Side-chain changes in a nanobody against a MarR family regulator

Target, a MarR family transcriptional regulator: MKELKIKRVYEAPALDDGVRILVDRLWPRGIKKEDAHIDFWDKEIAPSTELREWFGHKPELFEEFSKKYMQELKNHEDRLKEIKEMLKTKNVTLVYGAKDTKDNQAVVLKKVIDKI

Starting nanobody, numbered sequentially along the chain: QVQLQESGGGLVQPGGSLRLSCAASGFTLNGNLLSWVRQAPGEGREWVSFIITSNDYTSYADSVKGRFTIARDNVKNTLYLLMDSLKSDDTAVYYCAKRPQFSGADSHRYWGQGTQVTVSS

Modelled complex:
Amino acid sequence: MKELKIKRVYEAPALDDGVRILVDRLWPRGIKKEDAHIDFWDKEIAPSTELREWFGHKPELFEEFSKKYMQELKNHEDRLKEIKEMLKTKNVTLVYGAKDTKDNQAVVLKKVIDKI
Amino acid sequence: QVQLQESGGGLVQPGGSLRLSCAASGFTLNGNLLSWVRQAPGEGREWVSFIITSNDYTSYADSVKGRFTIARDNVKNTLYLLMDSLKSDDTAVYYCAKRPQFSGADSHRYWGQGTQVTVSS
């Protein structure tokens, strides 16, 4: 398996990022599509709008957010398996916009993908 | 309406070659993840190859790497699988599939009906 990476969308792309997948429901502010070098924008794999608004990027809610988001991801097994297939031959980078580099949806998504 | 139609399957001897075609209608190939998936009797579906059309990134299952080539023709709106050095283990129904790289309201994966490939001595 190649490397599954996490990167903030405002950090410079690198060649070893491989397949770059944006995992936000909304397009990040202040960056053009041509500058983001995103191969996939998969809105549905991102947390639901309700869950994202409830979480509000509050670190104290992150553990509960993670459990709820993992439940939502049960509805997206086909997309998770697709990423796992890509990792057989390419690095994959989960790209996110959130300011908090520790407590964000990409961290949770990586944990889920790593375990399948 | 999105449709995918596979063709080009058949009976071939070990070591032989086939070219599968997947004619697409209702969408253009660009902006999609395009895939070949196969299913042998009594087995689950096994992905074979994909292409990410925005940058032509291709990937192959280890079982077919070096023997199969995924390709596309935007003019004919057709996806191909060029299969060389066929083995009995390649016997399966082969399906093509697509989904958009950039999700909108329609993020569903669409499948063709399949074409049978039989490798027999």

All structures and binding outcomes here are computed, and would need experiments to confirm them.

1. Q: Does changing the binder's Asn55 to Arg and Arg109 to Leu sacrifice binding strength? A: No, predicted strength improves greatly, and this design becomes the current lead. In the CDR2 loop, Asn55 hydrogen-bonds to target Asp39, whereas the longer, positive Arg forms a salt bridge with it and reaches the backbone of target Gly18. In CDR3, Leu109 rests against target Glu82 where Arg made a salt bridge. The new charge pair plausibly helps, but either change could be responsible.

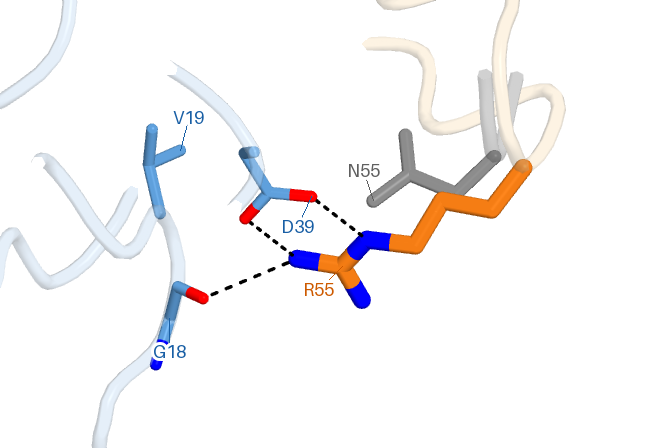
Asn55 to Arg beside target Gly18, Val19 and Asp39, with the old side chain gray, the new one orange and target residues blue. The close-ups each come from a single predicted structure, whose polar contacts are dashed; the text counts only contacts that most of the models share.

2. Q: Claim: changing Ser59 to Tyr and Gly104 to Asp makes a better binder than the current lead. Agree or disagree? A: Disagree; it is predicted to bind far worse. Ser59 in CDR2 hydrogen-bonds to target Thr89 and touches Lys90, while Gly104 in CDR3 grazes target Glu44. The variant cannot be placed reliably, so its contacts are unknown. Losing serine's bond or putting an acid near Glu44 could each hurt.

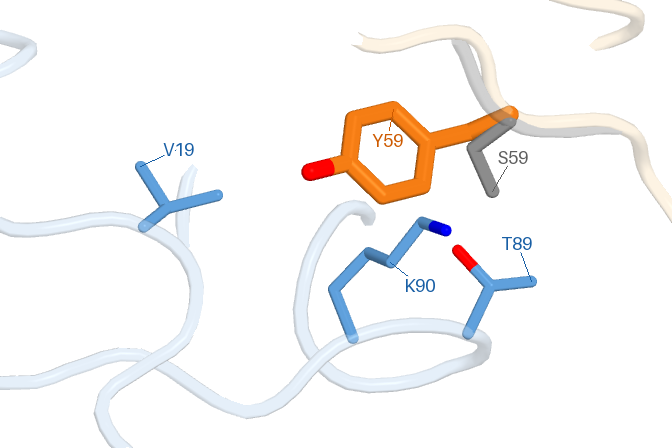
Ser59 to Tyr, overlaid on the lead's pose, with target Val19, Thr89 and Lys90.

3. Q: Would changing Thr58 to Glu and Ser59 to Thr compromise the binder's hold on the target? A: Yes, the modelled hold weakens. In CDR2, position 58 loses its backbone hydrogen bond to target Lys90. Thr59 keeps the bond to target Thr89 but leans on that residue instead of Lys90. Reduced contact with the lysine may matter, though neither change can be singled out.

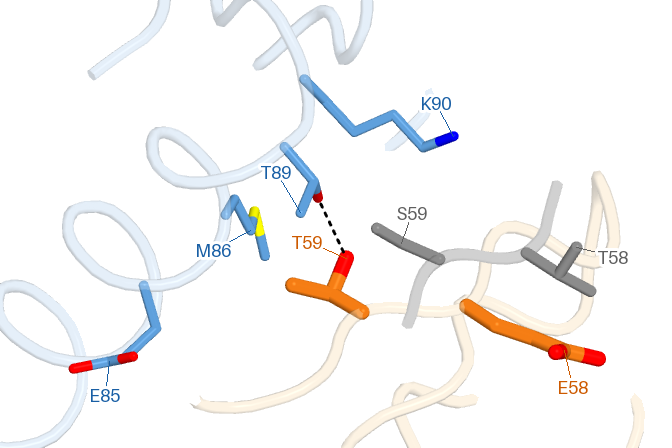
Thr58 to Glu and Ser59 to Thr, with target Glu85, Met86, Thr89 and Lys90.

4. Q: Does changing Phe50 to Val and Arg99 to Val cost the binder strength? A: Yes, predicted strength falls sharply. Phe50 in CDR2 lies against target Met86, and Arg99 in CDR3 forms a salt bridge with target Glu82, despite sitting near the target's positive Arg79. No dependable binding arrangement emerges for the variant. Valine would remove that repulsion, but it cannot pair with Glu82 and is probably too short to replace the ring.

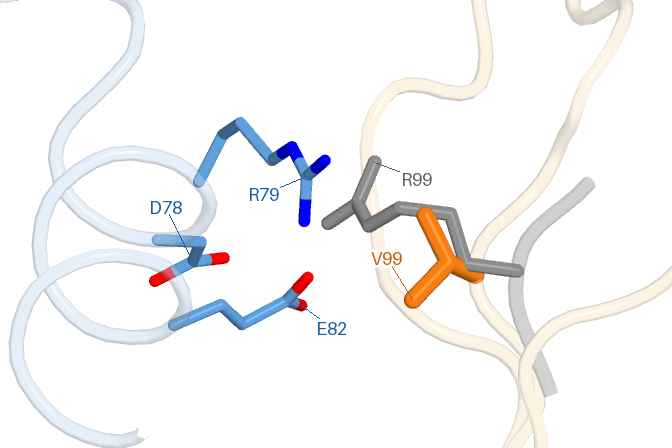
Arg99 to Val, overlaid on the lead's pose, with target Asp78, Arg79 and Glu82.

5. Q: Claim: the binder improves with Ile52 to Leu and Gln101 to Lys. Agree or disagree? A: Disagree; computed binding is much worse. Ile52 in CDR2 sits on the target's hydrophobic Val19 and Phe40. Gln101 in CDR3 also touches Phe40 and hydrogen-bonds to the target backbone at Asp39 and Trp41. The variant's placement is uncertain, but this patch may depend on isoleucine's branching, glutamine's neutral amide, or both.

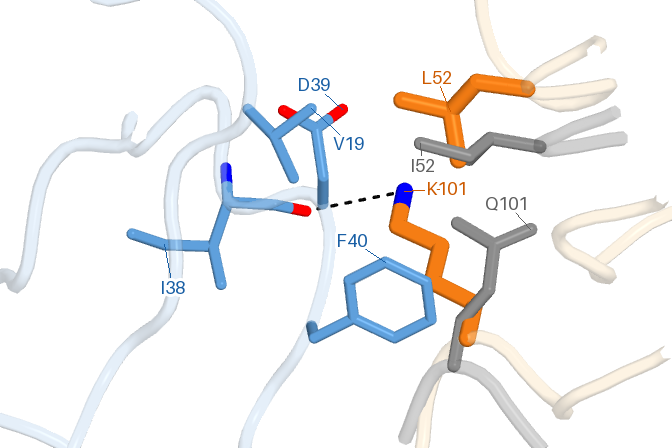
Ile52 to Leu and Gln101 to Lys, with target Val19, Ile38, Asp39 and Phe40.

6. Q: Would changing Thr58 to Ile and Phe102 to Leu loosen the binder's hold? A: Yes, the predicted hold is far weaker. In the current lead, Thr58 bonds through its backbone to target Lys90, and Phe102 in CDR3 nestles against target Lys33, Ile38 and Trp41. Leucine is hydrophobic too, but may cover that surface less well than a flat ring. With no trustworthy structure for the variant, this remains an inference.

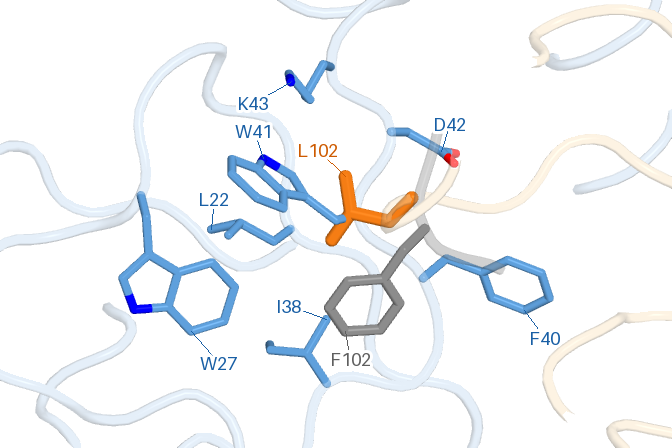
Phe102 to Leu, overlaid on the lead's pose, with target residues including Trp27, Ile38 and Trp41.

7. Q: Does changing the binder's Gly104 to Asn and Ala105 to Asn sacrifice strength? A: Yes, predicted strength drops. Both small CDR3 residues only brush target Glu44. Asn104 gains a backbone hydrogen bond to target Lys43, Asn105 stays at the fringe, and binder Ser59 no longer rests on target Lys90. These contacts do not clearly explain the decline; perhaps the loop benefits from glycine's flexibility.

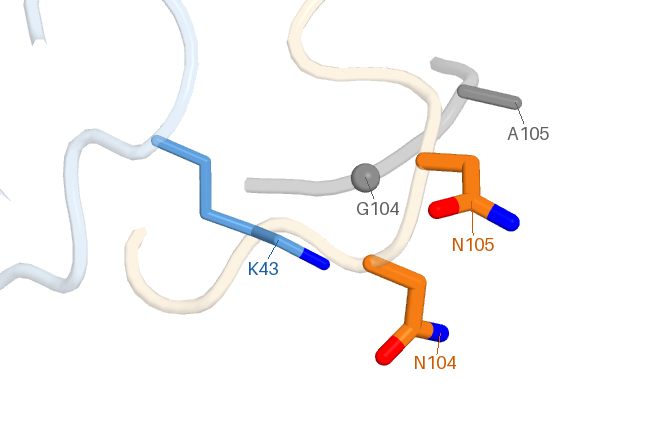
Gly104 to Asn and Ala105 to Asn, with target Lys43.

8. Q: Claim: a binder with Phe102 to Trp and Ser103 to Tyr beats the current lead. Agree or disagree? A: Disagree; it is expected to bind far worse. Trp102 keeps phenylalanine's partners and adds target Trp27. Next door in CDR3, however, Ser103 hydrogen-bonds to the target backbone at Trp41 and Lys43, and Tyr103 gives up those bonds and hardly meets Trp41. The lost bonds seem to outweigh any extra aromatic contact.

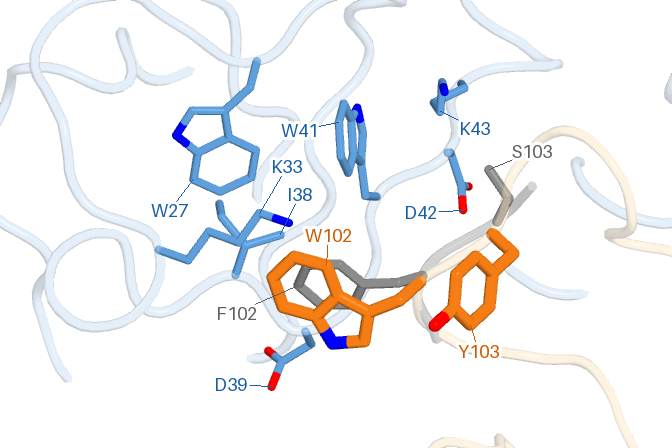
Phe102 to Trp and Ser103 to Tyr, with target residues including Trp27, Ile38, Trp41 and Lys43.

9. Q: Would changing Ser59 to Gln and Phe102 to Leu compromise the binder's grip? A: Yes, severely so in the prediction, which leaves the bound position unresolved. Glutamine may be too long to reproduce serine's bond to target Thr89, and leucine again removes the ring beside target Trp41. Both designs containing Leu102 fare badly, which casts suspicion on it without isolating it.

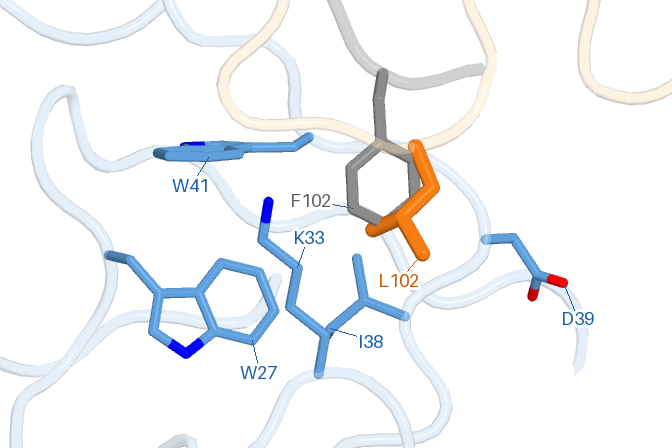
Phe102 to Leu, with target Trp27, Lys33, Ile38, Asp39 and Trp41.

10. Q: Does changing Tyr57 to Asp and Thr58 to Ile cost the binder strength? A: No, predicted strength improves, and both CDR2 changes join the current lead. Tyr57 lies against target Val19 and Lys90; Asp57 leaves Val19 but keeps the lysine contact and adds a salt bridge to it. Ile58 loses the backbone bond to Lys90, while binder Phe50 now touches that lysine and binder Ser59 hydrogen-bonds to it. Better pairing around this positive charge is a likely explanation. Ile58 is also tolerated here, pointing further toward Leu102 as the trouble in design 6.

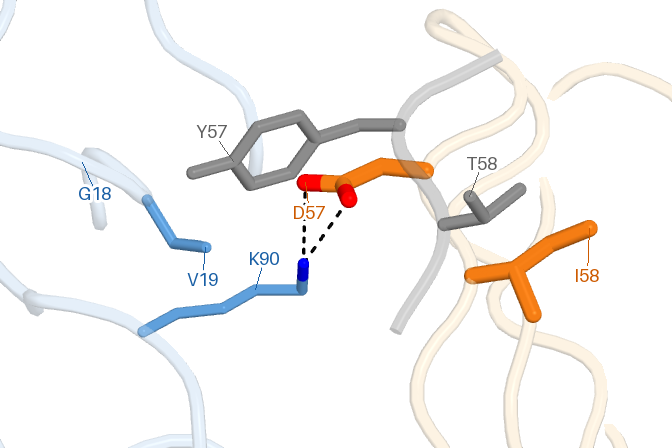
Tyr57 to Asp and Thr58 to Ile, with target Gly18, Val19 and Lys90.

11. Q: Claim: changing Gln101 to Tyr and Ser103 to Lys gives a better binder. Agree or disagree? A: Disagree; modelled binding is far worse than the current lead's. Tyr101 still touches target Phe40, Lys103 finds no stable partner, and the bonds to the target backbone at Asp39, Trp41 and Lys43 disappear. The binder shifts, taking its Ile52 off target Val19 and Phe40. Those bonds probably help set its orientation.

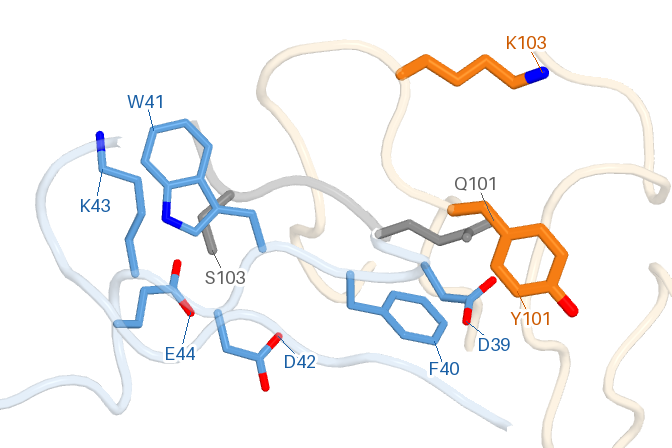
Gln101 to Tyr and Ser103 to Lys, with the target stretch from Asp39 to Glu44.

12. Q: Would changing Ser103 to Val and Ser107 to Glu weaken the binder's hold? A: Yes, a weaker hold is predicted. Valine has no hydroxyl, and position 103 loses its bonds to target Trp41 and Lys43. Further along CDR3, Ser107 only skims target Glu44, whereas Glu107 presses against it and also sits near target Asp42. Both lost bonds and repulsion between acids could contribute.

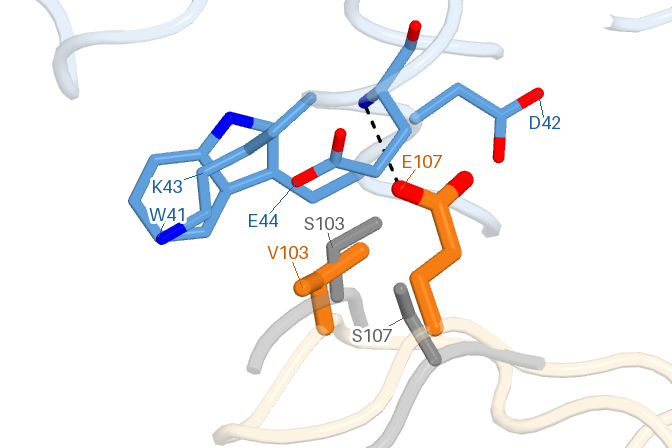
Ser103 to Val and Ser107 to Glu, with target Trp41, Asp42, Lys43 and Glu44.

13. Q: Does changing the binder's Arg55 to His and Asp57 to Glu sacrifice strength? A: Yes, computed strength falls steeply. Histidine, shorter and mostly neutral, loses the salt bridge to target Asp39 and makes no lasting contact. Glu57 keeps the bridge to target Lys90 and adds a hydrogen bond to Thr89, but the binder moves and its Leu33, Phe50 and Ile52 each lose some packing. The missing charge pair or the longer acid may drive that shift.

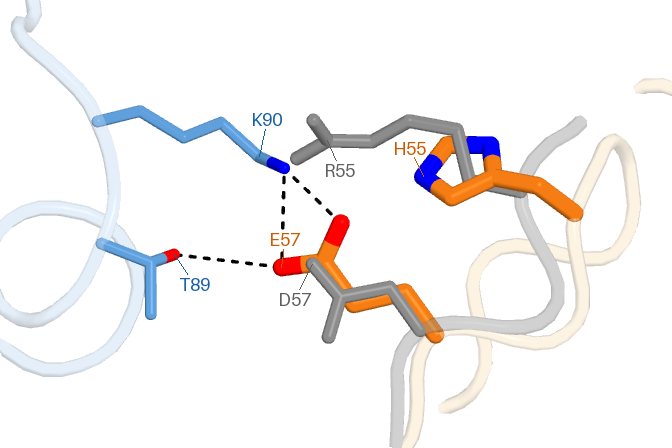
Arg55 to His and Asp57 to Glu, with the lead overlaid on the variant's pose and target Thr89 and Lys90 drawn.

14. Q: Claim: Asp57 to Gly and Ser103 to Thr improve on the current lead. Agree or disagree? A: Disagree; predicted binding is much poorer, with no convincing fit to the target. Glycine removes the acid that pairs with target Lys90. Threonine keeps a hydroxyl, but its extra methyl might crowd the target backbone at Trp41 and Lys43. Whether threonine alone would be tolerated is unknown.

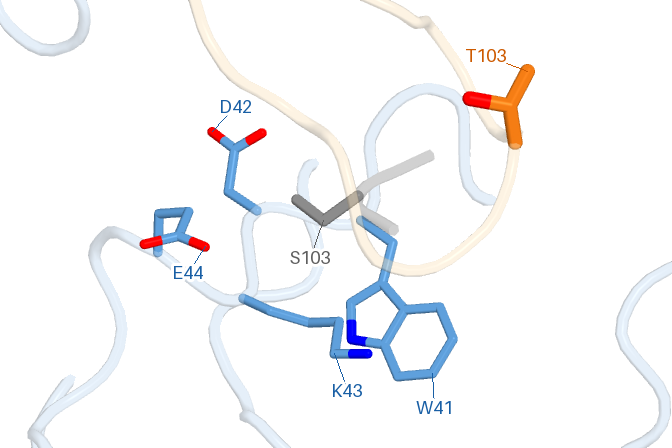
Ser103 to Thr, overlaid on the lead's pose, with target Trp41, Asp42, Lys43 and Glu44.

15. Q: Would changing Leu33 to Glu and Ser59 to Tyr compromise the binder's hold? A: Yes, the expected hold is far weaker. Leu33 in CDR1 touches target Phe40 and Met86. Glu33 keeps Phe40 and bridges to target Arg79, but lies near the target's negative Glu82. Tyr59 trades hydrogen bonds to target Thr89 and Lys90 for contact with Glu85 and Met86. The binder shifts and its Phe102 leaves target Trp41, so the new salt bridge appears to be poor compensation.

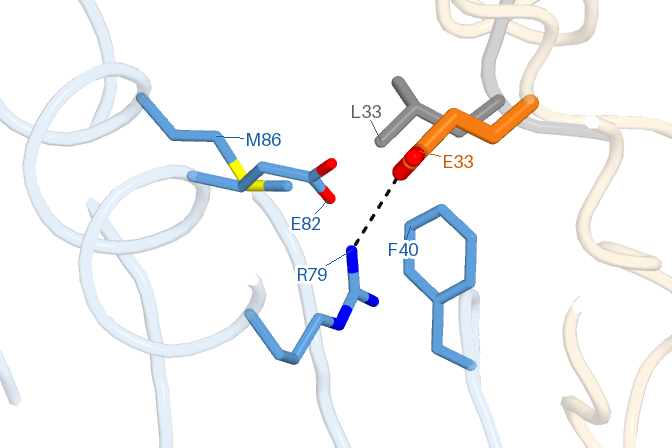
Leu33 to Glu, with target Phe40, Arg79, Glu82 and Met86.

16. Q: Does changing Leu33 to Asn and Ser103 to Glu cost the binder strength? A: Yes, the predicted loss is large. Asn33 stays on target Phe40 and bonds to the backbone of Asp39, but leaves Met86. Glu103 rests on target Trp27 instead of bonding to Trp41 and Lys43. The binder repositions, and its Gln101 loses its bond to target Asp39. Reduced hydrophobic contact and a disturbed CDR3 are both plausible causes.

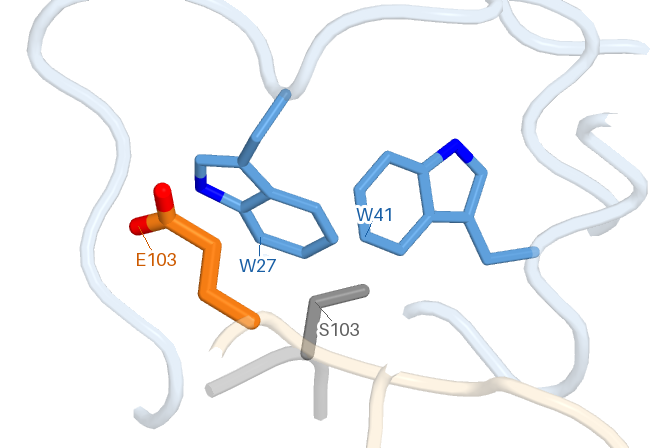
Ser103 to Glu, with the lead overlaid on the variant's pose and target Trp27 and Trp41 drawn.

The best overall is design 10, which carries Asn55 to Arg, Tyr57 to Asp, Thr58 to Ile and Arg109 to Leu. It is predicted to bind far better than the starting nanobody, and its interface is modelled with confidence.

Final sequence: QVQLQESGGGLVQPGGSLRLSCAASGFTLNGNLLSWVRQAPGEGREWVSFIITSRDDISYADSVKGRFTIARDNVKNTLYLLMDSLKSDDTAVYYCAKRPQFSGADSHLYWGQGTQVTVSS

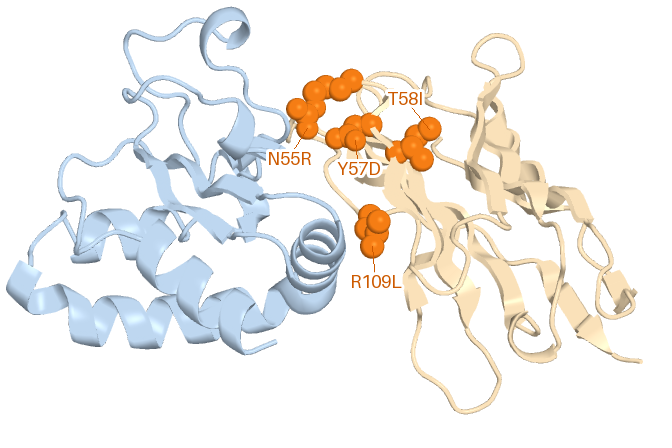
The whole final complex, with the target pale blue, the binder pale orange and side chains that differ from the start as orange spheres.

What does this target want from a binder? Because the changes come in pairs, single-position preferences are inferred. The predictions favor a CDR3 that hydrogen-bonds along the target backbone from Asp39 to Lys43, using glutamine at binder position 101 and a small serine at 103, with Phe102 between them against target Trp27, Ile38 and Trp41. They also favor hydrophobic side chains at binder positions 33, 50 and 52, covering target Val19, Phe40 and Met86.

Around that core, the predictions favor complementary charges: binder Arg55 for target Asp39, binder Asp57 for target Lys90 and binder Arg99 for target Glu82. Serine at binder position 59 suits target Thr89 and Lys90, while binder positions 58 and 109 accept hydrophobic residues. They argue against enlarging the binder's small residues at 59 and 103 to 105, making position 33 polar, removing the rings at 50 or 102, or placing acids beside target Asp42, Glu44 or Glu82.